# Substitutions in a nanobody against a pyridoxal-phosphate dependent enzyme

Target, a pyridoxal-phosphate dependent enzyme from Actinomycetes (possibly a single domain): MGLELAGATTHFDAALIALGGGALATGVGHVMKSIRPEVDVICIQPHGAPAMTYSWHERRVITTDSTNTIADGVAGRHPIPAVLDDLLVVADDAILVHETSIIAGMKMLHDHAGLIVEPSAALGIAAIIEDPYRFAGRHVVTIVCGSNVDLDTYHRWIDGAPTVPK

Starting nanobody: QVQLVESGGGLVQAGGSLRLSCAASGSFFGISNMGWYRQAPGKQREVVATSSASGRAFYADSVKGRFTISRDNDKNTVDLQMNNLKPEDTADYYCRAYVSRYRGPSSEYWGQGTQVTVSS

Structure prediction before any mutation:
């Protein structure tokens, strides 16, 4: 379940959005630029699936040969050029997060909000964990979508089972 | 491997102007948030102004309308134009950037700081 950002009446400074193939990020980004143009639109990928983040910063399509992340819902290798063009317009930033921060974000969602989520849903929390000075004292929203996860696999991630190396 | 170098600090009379500059160098593919923080003697470090990679600015209330942040992603610089300076703007000013590297973790980096003194 996600948060309805376009309909929210509460002020917020930034929206943190999982970036896979780009559909969610471009959709939310276009709405924000139209209705809440002051909001920072920040796109998040794992280090193990960095192709769109590389492409966004280099302003050209960069592909990768493989992915290696527990966030398989965002594990893309081949950015679509039209999607990159849209992201270059609507995204204010694109950043990479580590697997350990994704797992920490999943744990925080469970411990503090009572939510069991798939890894891609925790990318926004992971970004806050990794860059607290950017977000301290600011109102930040993130979309928490997706709880389609095998519970045994989830517990292995949360209980410190080995993850993708840094 | 990543370094931030500030310049432009100094002594200035109240009502005057200064321009701070920060240049990032080293091995990285992108810098996300980049900006300026300050710390006066005996006080906590506070945000002054920041810029997203797209150039979207954020300002602390105490500096809105007087300070302008600008960013040049080709040069990997962030500048802070400080106008109508007041004695309470006296502080050490620090550049901060969150840097993404092809090898190694993304992390924050800080400059060594540049002193701004505003005399009445």
């Amino acid at each position: 379940m996600g948060l309805e950002l376009a309909g929210a009446t509460t002020h917020f400074d930034a929206a943190l959005i999982a970036l896979g193939g780009g559909a969610l990020a471009t959709g939310v980004g276009h709405v924000m630029k139209s209705i809440r143009p002051e909001v920072d639109v920040i796109c998040i990928q794992p280090h193990g699936a960095p192709a769109m983040t590389y492409s966004w910063h280099e302003r050209r399509v960069i592909t990768t040969d493989s992915t290696n992340t527990i966030a398989d819902g965002v594990a893309g290798r081949h950015p679509i050029p039209a999607v990159l063009d849209d992201l270059l317009v609507v995204a204010d930033d694109a950043i990479l997060v580590h697997e350990t921060s994704i797992i920490a974000g999943m744990k925080m969602l469970h411990d503090h909000a009572g939510l069991i989520v798939e890894p891609s849903a925790a990318l926004g929390i992971a970004a806050i964990i990794e860059d607290p000075y950017r977000f301290a004292g600011r109102h930040v929203v993130t979309i928490v979508c997706g709880s389609n996860v095998d519970l045994d696999t989830y517990h292995r991630w949360i209980d410190g089972a080995p993850t993708v190396p840094k | 491997q990543v370094q931030l170098v500030e310049s432009g600090g100094g002594l200035v009379q109240a009502g005057g102007s200064l321009r701070l500059s920060c240049a990032a160098s080293g091995s990285f593919f992108g810098i996300s948030n980049m900006g300026w923080y300050r710390q006066a003697p005996g006080k906590q470090r506070e945000v002054v102004a920041t810029s997203s990679a797209s150039g979207r600015a954020f300002y602390a209330d105490s500096v809105k309308g007087r300070f302008t942040i600008s960013r040049d992603n080709d040069k990997n610089t962030v500048d802070l134009q400080m106008n109508n300076l007041k004695p309470e703007d006296t502080a050490d000013y620090y550049c901060r950037a969150y840097v993404s590297r092809y090898r190694g973790p993304s992390s924050e980096y800080w400059g060594q700081g540049t002193q701004v003194t505003v005399s009445s």

The target site combined a helix bearing Tyr54, Trp56, His57 and Glu58, an acidic patch around Asp40 and Asp92, and a mixed surface formed by Asp131, Tyr133, Arg134 and Arg138. All structures and binding outcomes were computed, not measured. Residues are numbered sequentially along each chain, not by an antibody scheme. Each design was built on and compared with the reference, the best design up to that point.

## 1. Positions 33 and 56

Changing asparagine 33 to aspartate (CDR1) and arginine 56 to lysine (CDR2) was predicted to strengthen binding. Asp33 still packed against target Arg134 and added a salt bridge to it. Lys56 kept the salt bridge to target Asp92, lost the one to Asp40, and no longer crowded the positive Lys33. Better charge matching at either position may have helped. This design became the reference.

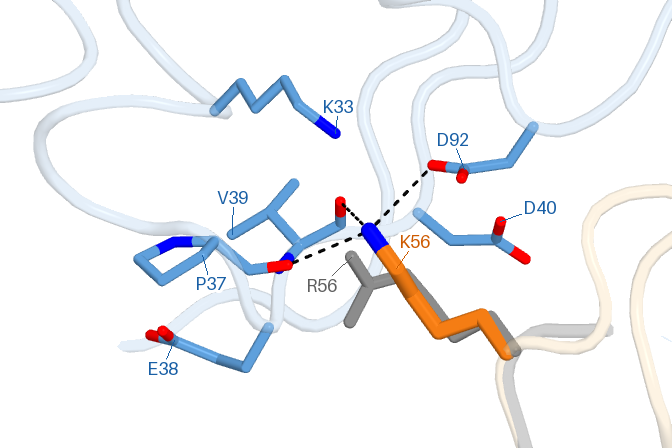
Arginine 56 to lysine near target Lys33, Asp40 and Asp92, with the old side chain gray, the new one orange and target residues blue. Throughout, dashed lines are the polar contacts of just the one model drawn; the text counts only contacts that most of the models share.

## 2. Positions 52 and 98

With serine 52 to threonine (CDR2) and tyrosine 98 to serine (CDR3), modelled engagement of the target waned. Residue 52 moved its packing from target Asp92 to Asp40, while residue 98 exchanged packing on target Asp131 for a hydrogen bond. These contacts did not clearly explain the decline.

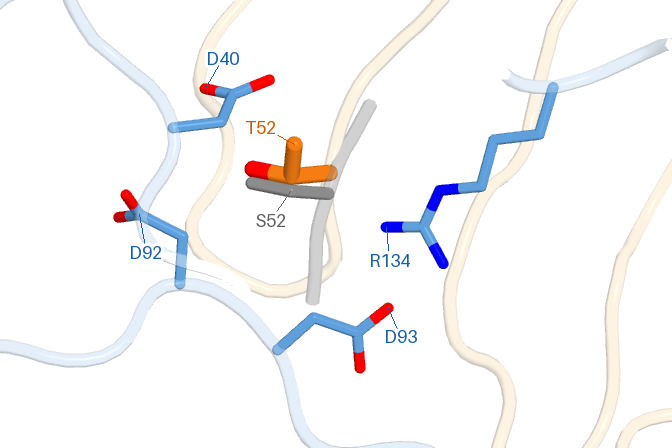
Serine 52 to threonine near target Asp40 and Asp92.

## 3. Positions 32 and 52

After serine 32 to threonine (CDR1) and serine 52 to arginine, the nanobody was expected to bind far worse. Thr32 lost the serine's marginal contacts. Arg52 formed a salt bridge with target Asp40 but approached the like-charged Arg134. The pose shifted and binder Ser54 lost its backbone hydrogen bond to target Asp92, suggesting that arginine fitted poorly.

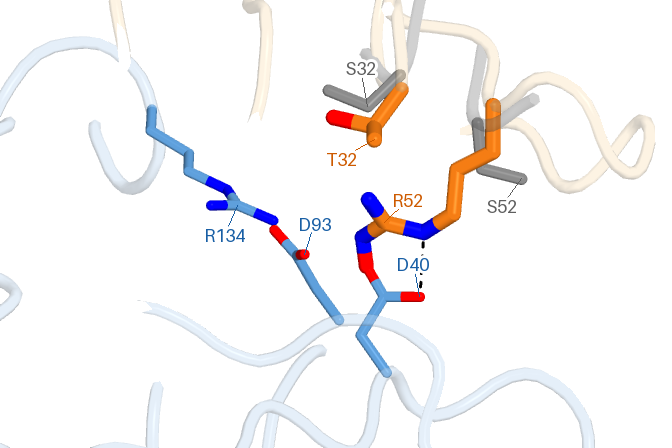
Serine 52 to arginine and serine 32 to threonine near target Asp40, Asp93 and Arg134, with the old binder laid onto the new pose.

## 4. Positions 98 and 106

For tyrosine 98 to proline and serine 106 to arginine, both in CDR3, the computed verdict was unfavorable. Pro98 gave up the packing on target Asp131. Arg106 lost a hydrogen bond to the backbone of target Leu96 and lay near Arg134, where repulsion was plausible. The pose also shifted.

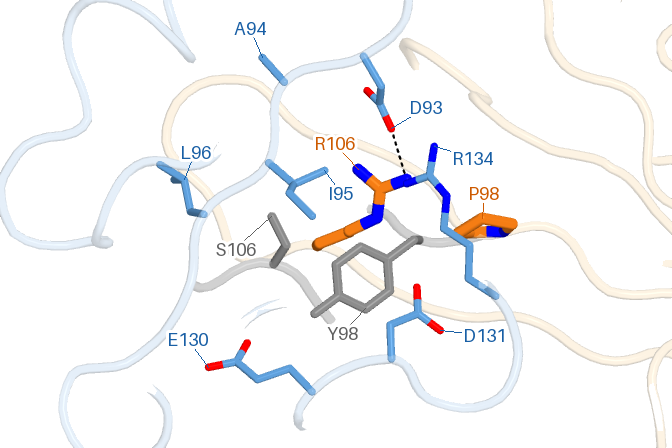
Serine 106 to arginine and tyrosine 98 to proline near target Leu96, Asp131 and Arg134.

## 5. Positions 30 and 98

Glycine 30 to phenylalanine (CDR1) with tyrosine 98 to serine gave a tighter predicted grip. Where glycine had made no stable contact, Phe30 packed against target Trp56 and His57. Ser98 hydrogen-bonded to target Asp131, and binder Asp33 switched its salt bridge from target Arg134 to Arg138. Added aromatic packing was a plausible cause, although neither substitution was tested alone. Both entered the reference.

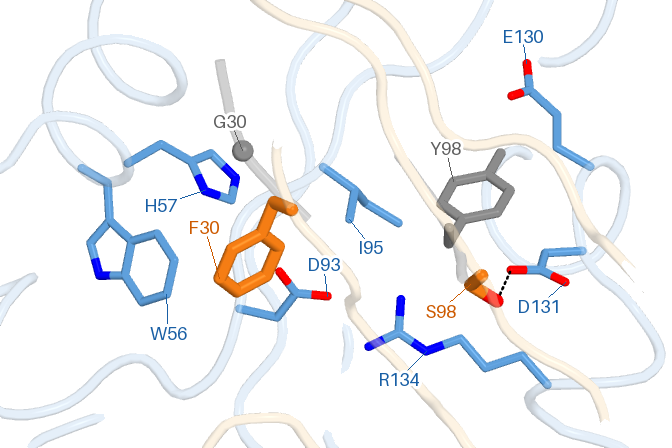
Tyrosine 98 to serine and glycine 30 to phenylalanine near target Trp56, His57 and Asp131.

## 6. Positions 30, 96 and 103

Phenylalanine 30 to isoleucine, with arginine 96 to threonine and arginine 103 to lysine in CDR3, was predicted to weaken binding greatly. No reliable complex emerged. In the reference, Arg96 had formed a salt bridge with target Asp131 and packed on Tyr133, while Arg103 had paired with target Glu58. Threonine could not supply the Asp131 salt bridge, but altered packing at binder positions 30 and 103 may also have mattered.

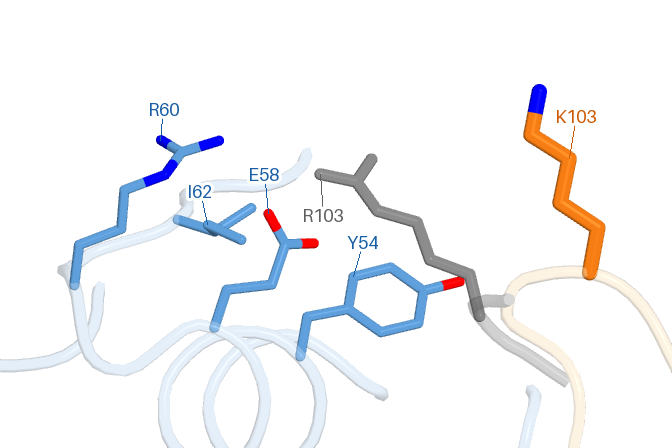
Arginine 103 to lysine near target Tyr54, Glu58, Arg60 and Ile62, laid onto the reference pose.

## 7. Positions 56 and 98

Computed engagement fell with lysine 56 to proline and serine 98 to asparagine. Asn98 preserved the hydrogen bond to target Asp131. Pro56 still packed against the acidic patch, but lacked the salt bridge to target Asp92 and the hydrogen bonds to the Pro37 and Val39 backbone, which made it the likelier cause.

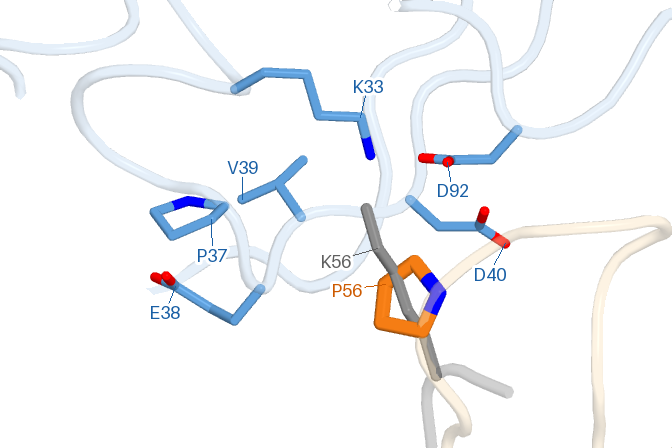
Lysine 56 to proline near target Pro37, Val39 and Asp92.

## 8. Positions 54, 96 and 106

With serine 54 to aspartate (CDR2), arginine 96 to asparagine and serine 106 to tryptophan, the nanobody was expected to bind much worse. Its placement was uncertain. Ser54 had hydrogen-bonded to target Asp92, which an aspartate would probably repel, and Asn96 lacked the charge to pair with target Asp131. Ser106 had made no lasting contact.

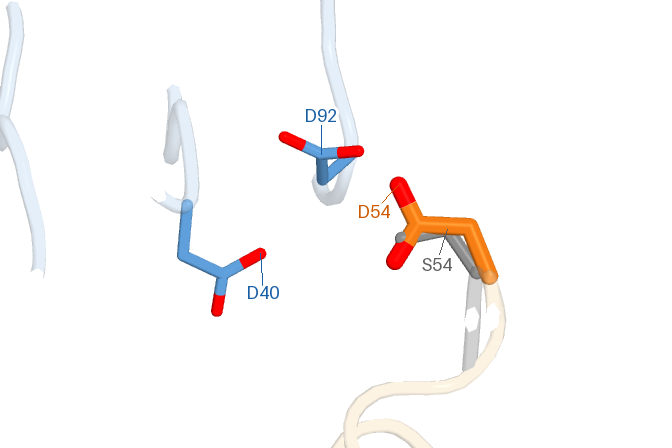
Serine 54 to aspartate near target Asp40 and Asp92, laid onto the reference pose.

## 9. Positions 56 and 98

The modelled verdict on lysine 56 to arginine and serine 98 to arginine was roughly neutral. Arg56 retained the salt bridge to target Asp92 but approached the positive Lys33. In a shifted pose, Arg98 formed a salt bridge with target Asp131 and hydrogen-bonded to the Glu130 backbone. Gains and costs may have cancelled, and the reference was kept.

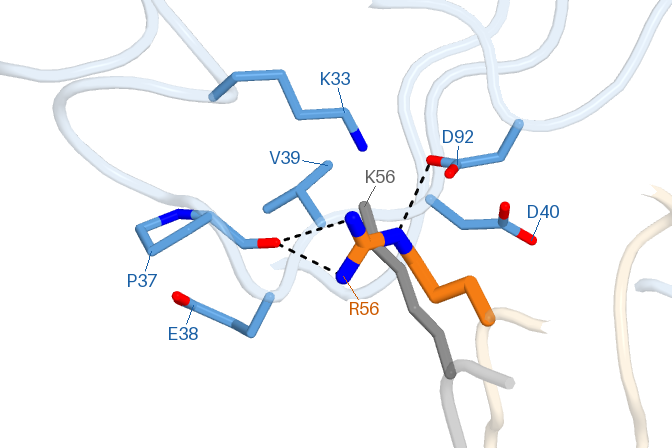
Lysine 56 to arginine near target Lys33, Asp40 and Asp92.

## 10. Positions 52 and 102

Serine 52 to arginine with tyrosine 102 to lysine (CDR3) loosened the predicted grip. Arg52 paired with target Asp40, which the serine had only grazed, but lay near the like-charged Arg134 and Arg138. Lys102 lost the tyrosine's hydrogen bond and packing with target Glu58, despite its complementary charge. The pose shifted, and either substitution could have been responsible.

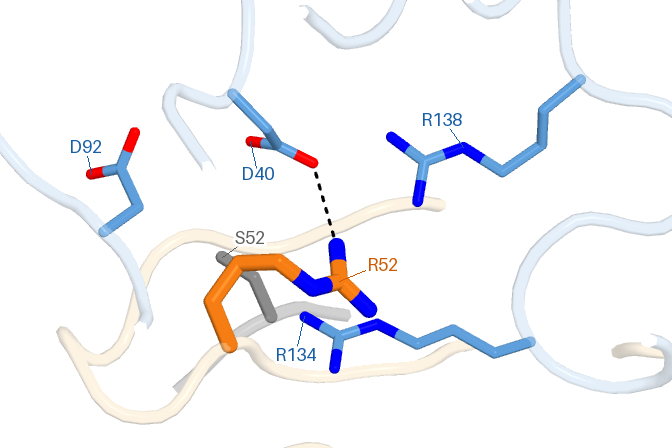
Serine 52 to arginine near target Asp40, Asp92, Arg134 and Arg138.

## 11. Positions 56 and 104

Lysine 56 to arginine with glycine 104 to serine (CDR3) was predicted to leave binding about unchanged. Arg56 again paired with target Asp92 while lying near Lys33. Ser104, like the glycine, only brushed target His47. Either basic residue therefore appeared acceptable at position 56, and the reference stood.

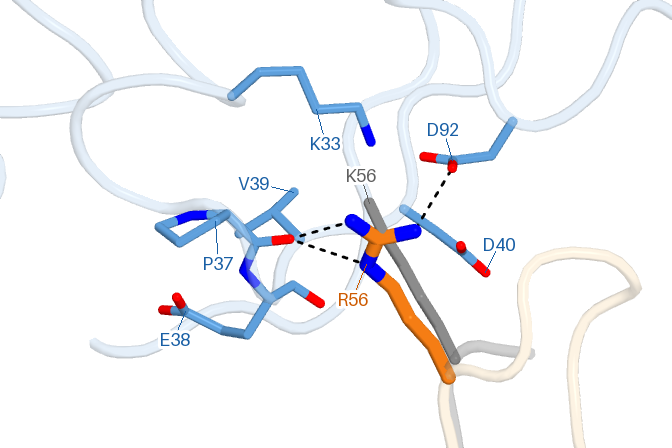
Lysine 56 to arginine near target Lys33, Glu38, Asp40 and Asp92.

## 12. Positions 33 and 96

Modelled engagement dropped sharply with aspartate 33 to glutamine and arginine 96 to tryptophan. Gln33 hydrogen-bonded to target Asp40, and Trp96 packed on target Tyr133 and Arg134, but the salt bridges to Arg138 and Asp131 were gone. Binder Arg103 also lost its pairing with target Glu58. Neutral contacts apparently could not replace the charge pairs.

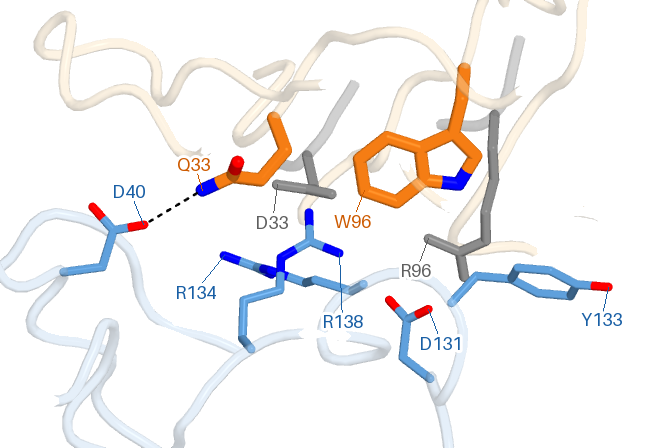
Arginine 96 to tryptophan and aspartate 33 to glutamine near target Asp131, Tyr133, Arg134 and Arg138.

## 13. Positions 56 and 96

Given lysine 56 to glutamine and arginine 96 to glutamate, the nanobody was expected to bind far worse. No dependable pose was found. The substitutions removed the positive partners of target Asp92 and Asp131, and the glutamate would presumably have repelled the latter.

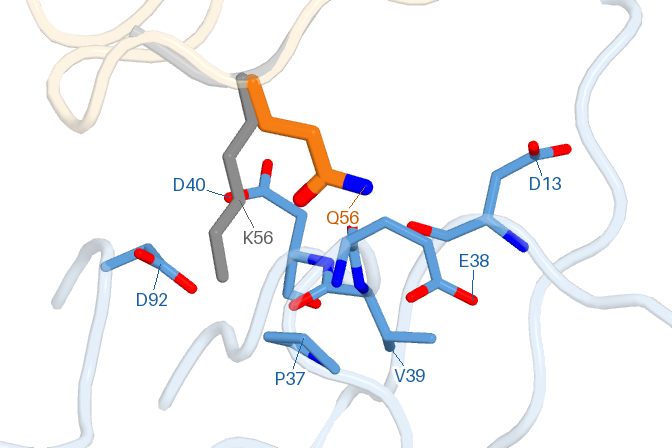
Lysine 56 to glutamine near target Glu38, Asp40 and Asp92, laid onto the reference pose.

## 14. Positions 32, 33 and 108

For serine 32 to tyrosine, aspartate 33 to glutamine and glutamate 108 to lysine (CDR3), the computed verdict was strongly unfavorable. The complex could not be modelled with confidence. Lys108 might have relieved repulsion from target Asp131, but the design gave up the serine that hydrogen-bonded to target Asp93 and the charge that paired with Arg138.

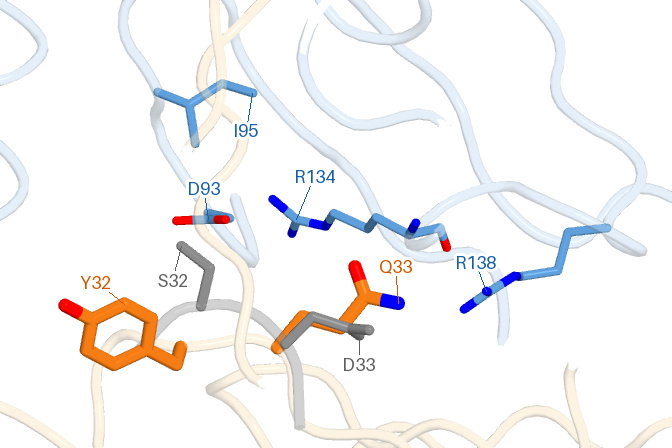
Serine 32 to tyrosine and aspartate 33 to glutamine near target Asp93, Arg134 and Arg138, laid onto the reference pose.

## 15. Positions 33 and 58

Aspartate 33 to arginine with phenylalanine 58 to tyrosine (CDR2) gave a much looser predicted grip. No trustworthy pose resulted. Phe58 had packed on target Asp13 and Arg138, and tyrosine retained its ring. The charge reversal beside target Arg134 and Arg138 therefore seemed the more probable cause.

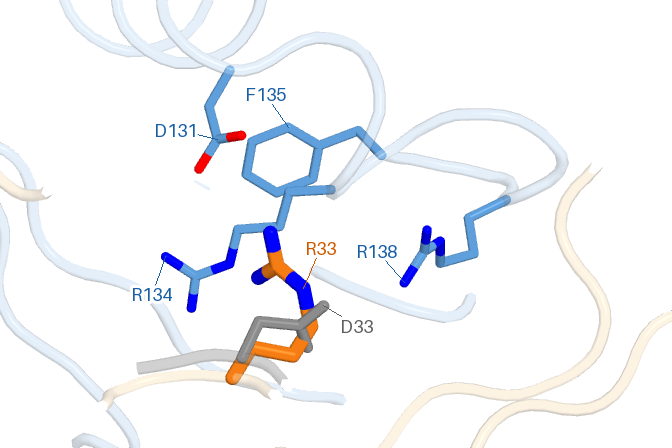
Aspartate 33 to arginine near target Arg134 and Arg138, laid onto the reference pose.

## 16. Positions 52 and 56

Serine 52 to arginine with lysine 56 to glycine was predicted to weaken binding severely. The binding mode was unresolved. Glycine removed the side chain that had engaged target Asp92 and the Pro37 and Val39 backbone, and a positive charge at binder position 52 apparently did not compensate.

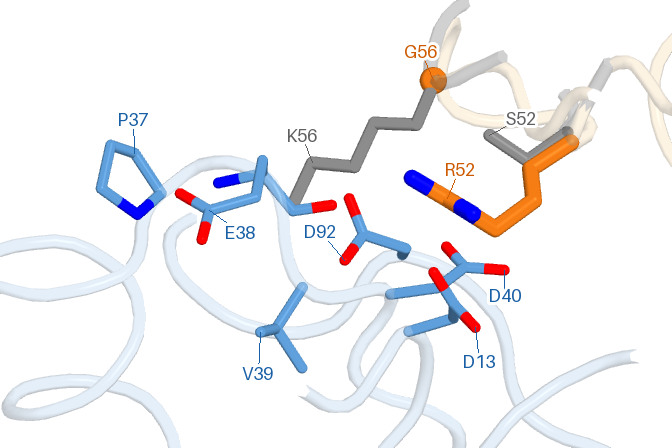
Lysine 56 to glycine and serine 52 to arginine near target Pro37, Val39, Asp40 and Asp92, laid onto the reference pose.

## 17. Positions 54, 105 and 106

Computed engagement intensified with serine 54 to glycine, proline 105 to threonine (CDR3) and serine 106 to threonine. In a shifted pose, Gly54 made a backbone-to-backbone hydrogen bond with target Asp92 in place of the serine's contacts. Thr105 packed on target His98, which proline had only skimmed, while Thr106 made faint contacts. Closer seating of CDR2 or CDR3 may have contributed. All three substitutions entered the reference.

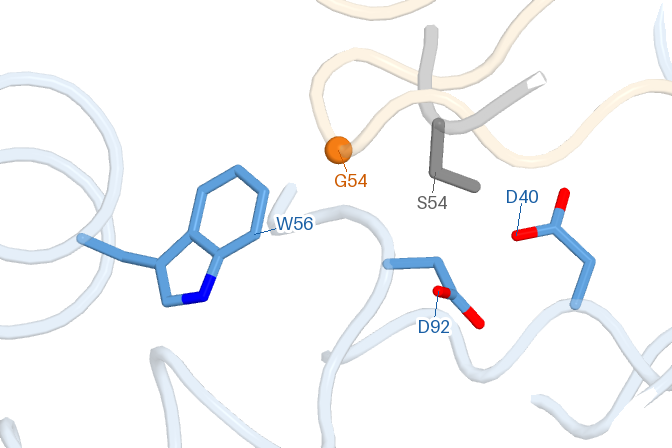
Serine 54 to glycine near target Asp40, Trp56 and Asp92.

## 18. Positions 52 and 58

With serine 52 to threonine and phenylalanine 58 to asparagine, the nanobody was expected to bind much worse. No convincing complex was obtained. Ser52 had hydrogen-bonded to target Asp40 and packed on Asp92 and Asp93, perhaps leaving little room for a methyl group. Asn58 lacked the ring that had rested on target Asp13 and Arg138.

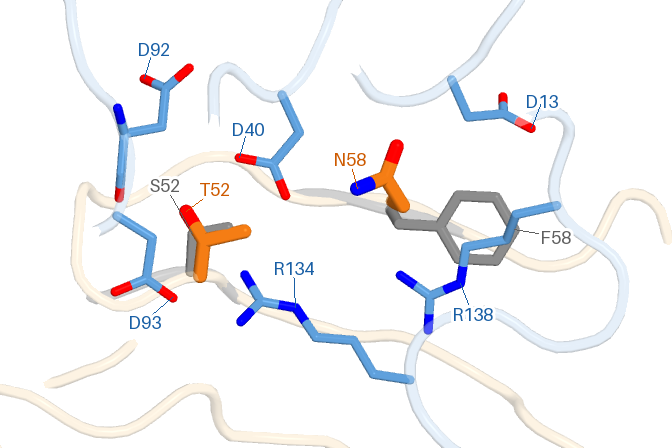
Serine 52 to threonine and phenylalanine 58 to asparagine near target Asp13, Asp40 and Arg138, laid onto the reference pose.

## Final design and target preferences

Design 17 was the best overall, with a confidently modelled interface and far better predicted binding than the starting nanobody. It carried Phe30, Asp33, Gly54, Lys56, Ser98, Thr105 and Thr106.

Final sequence: QVQLVESGGGLVQAGGSLRLSCAASGSFFFISDMGWYRQAPGKQREVVATSSAGGKAFYADSVKGRFTISRDNDKNTVDLQMNNLKPEDTADYYCRASVSRYRGTTSEYWGQGTQVTVSS

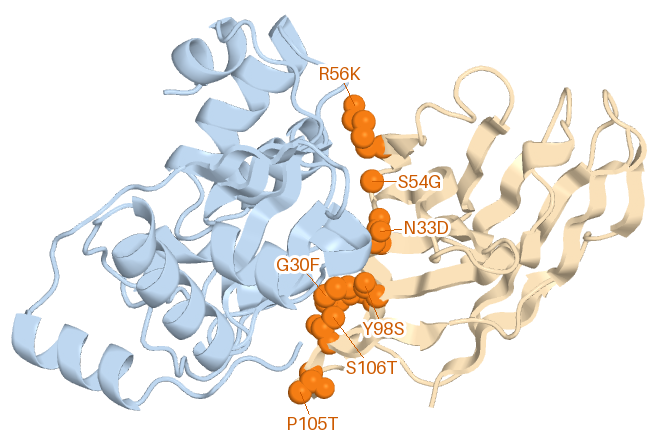
The final complex, with the target pale blue, the binder pale orange and side chains that differ from the start as orange spheres.

Because substitutions were always combined, the preferences of individual positions remained inferences. The predictions favored aromatic residues at binder positions 29, 30 and 102 against the target helix around Tyr54, Phe58 against target Arg138, and framework Tyr37 and Trp110 against target Tyr133. They also favored matched charges: aspartate at 33 facing the target's arginines, arginine at 96 facing Asp131, and lysine or arginine at 56 facing the acidic patch. Small residues suited CDR2 near target Asp92, with serine at 52 and glycine at 54. In CDR3, serine at 98 offered a hydrogen bond to target Asp131, and threonine at 105 packed on His98.

The predictions argued against enlarging Ser52, replacing Arg96, removing the charge at 33 or 56, or placing new positive charges beside target Arg134 and Arg138. Every design that did so was computed to bind worse.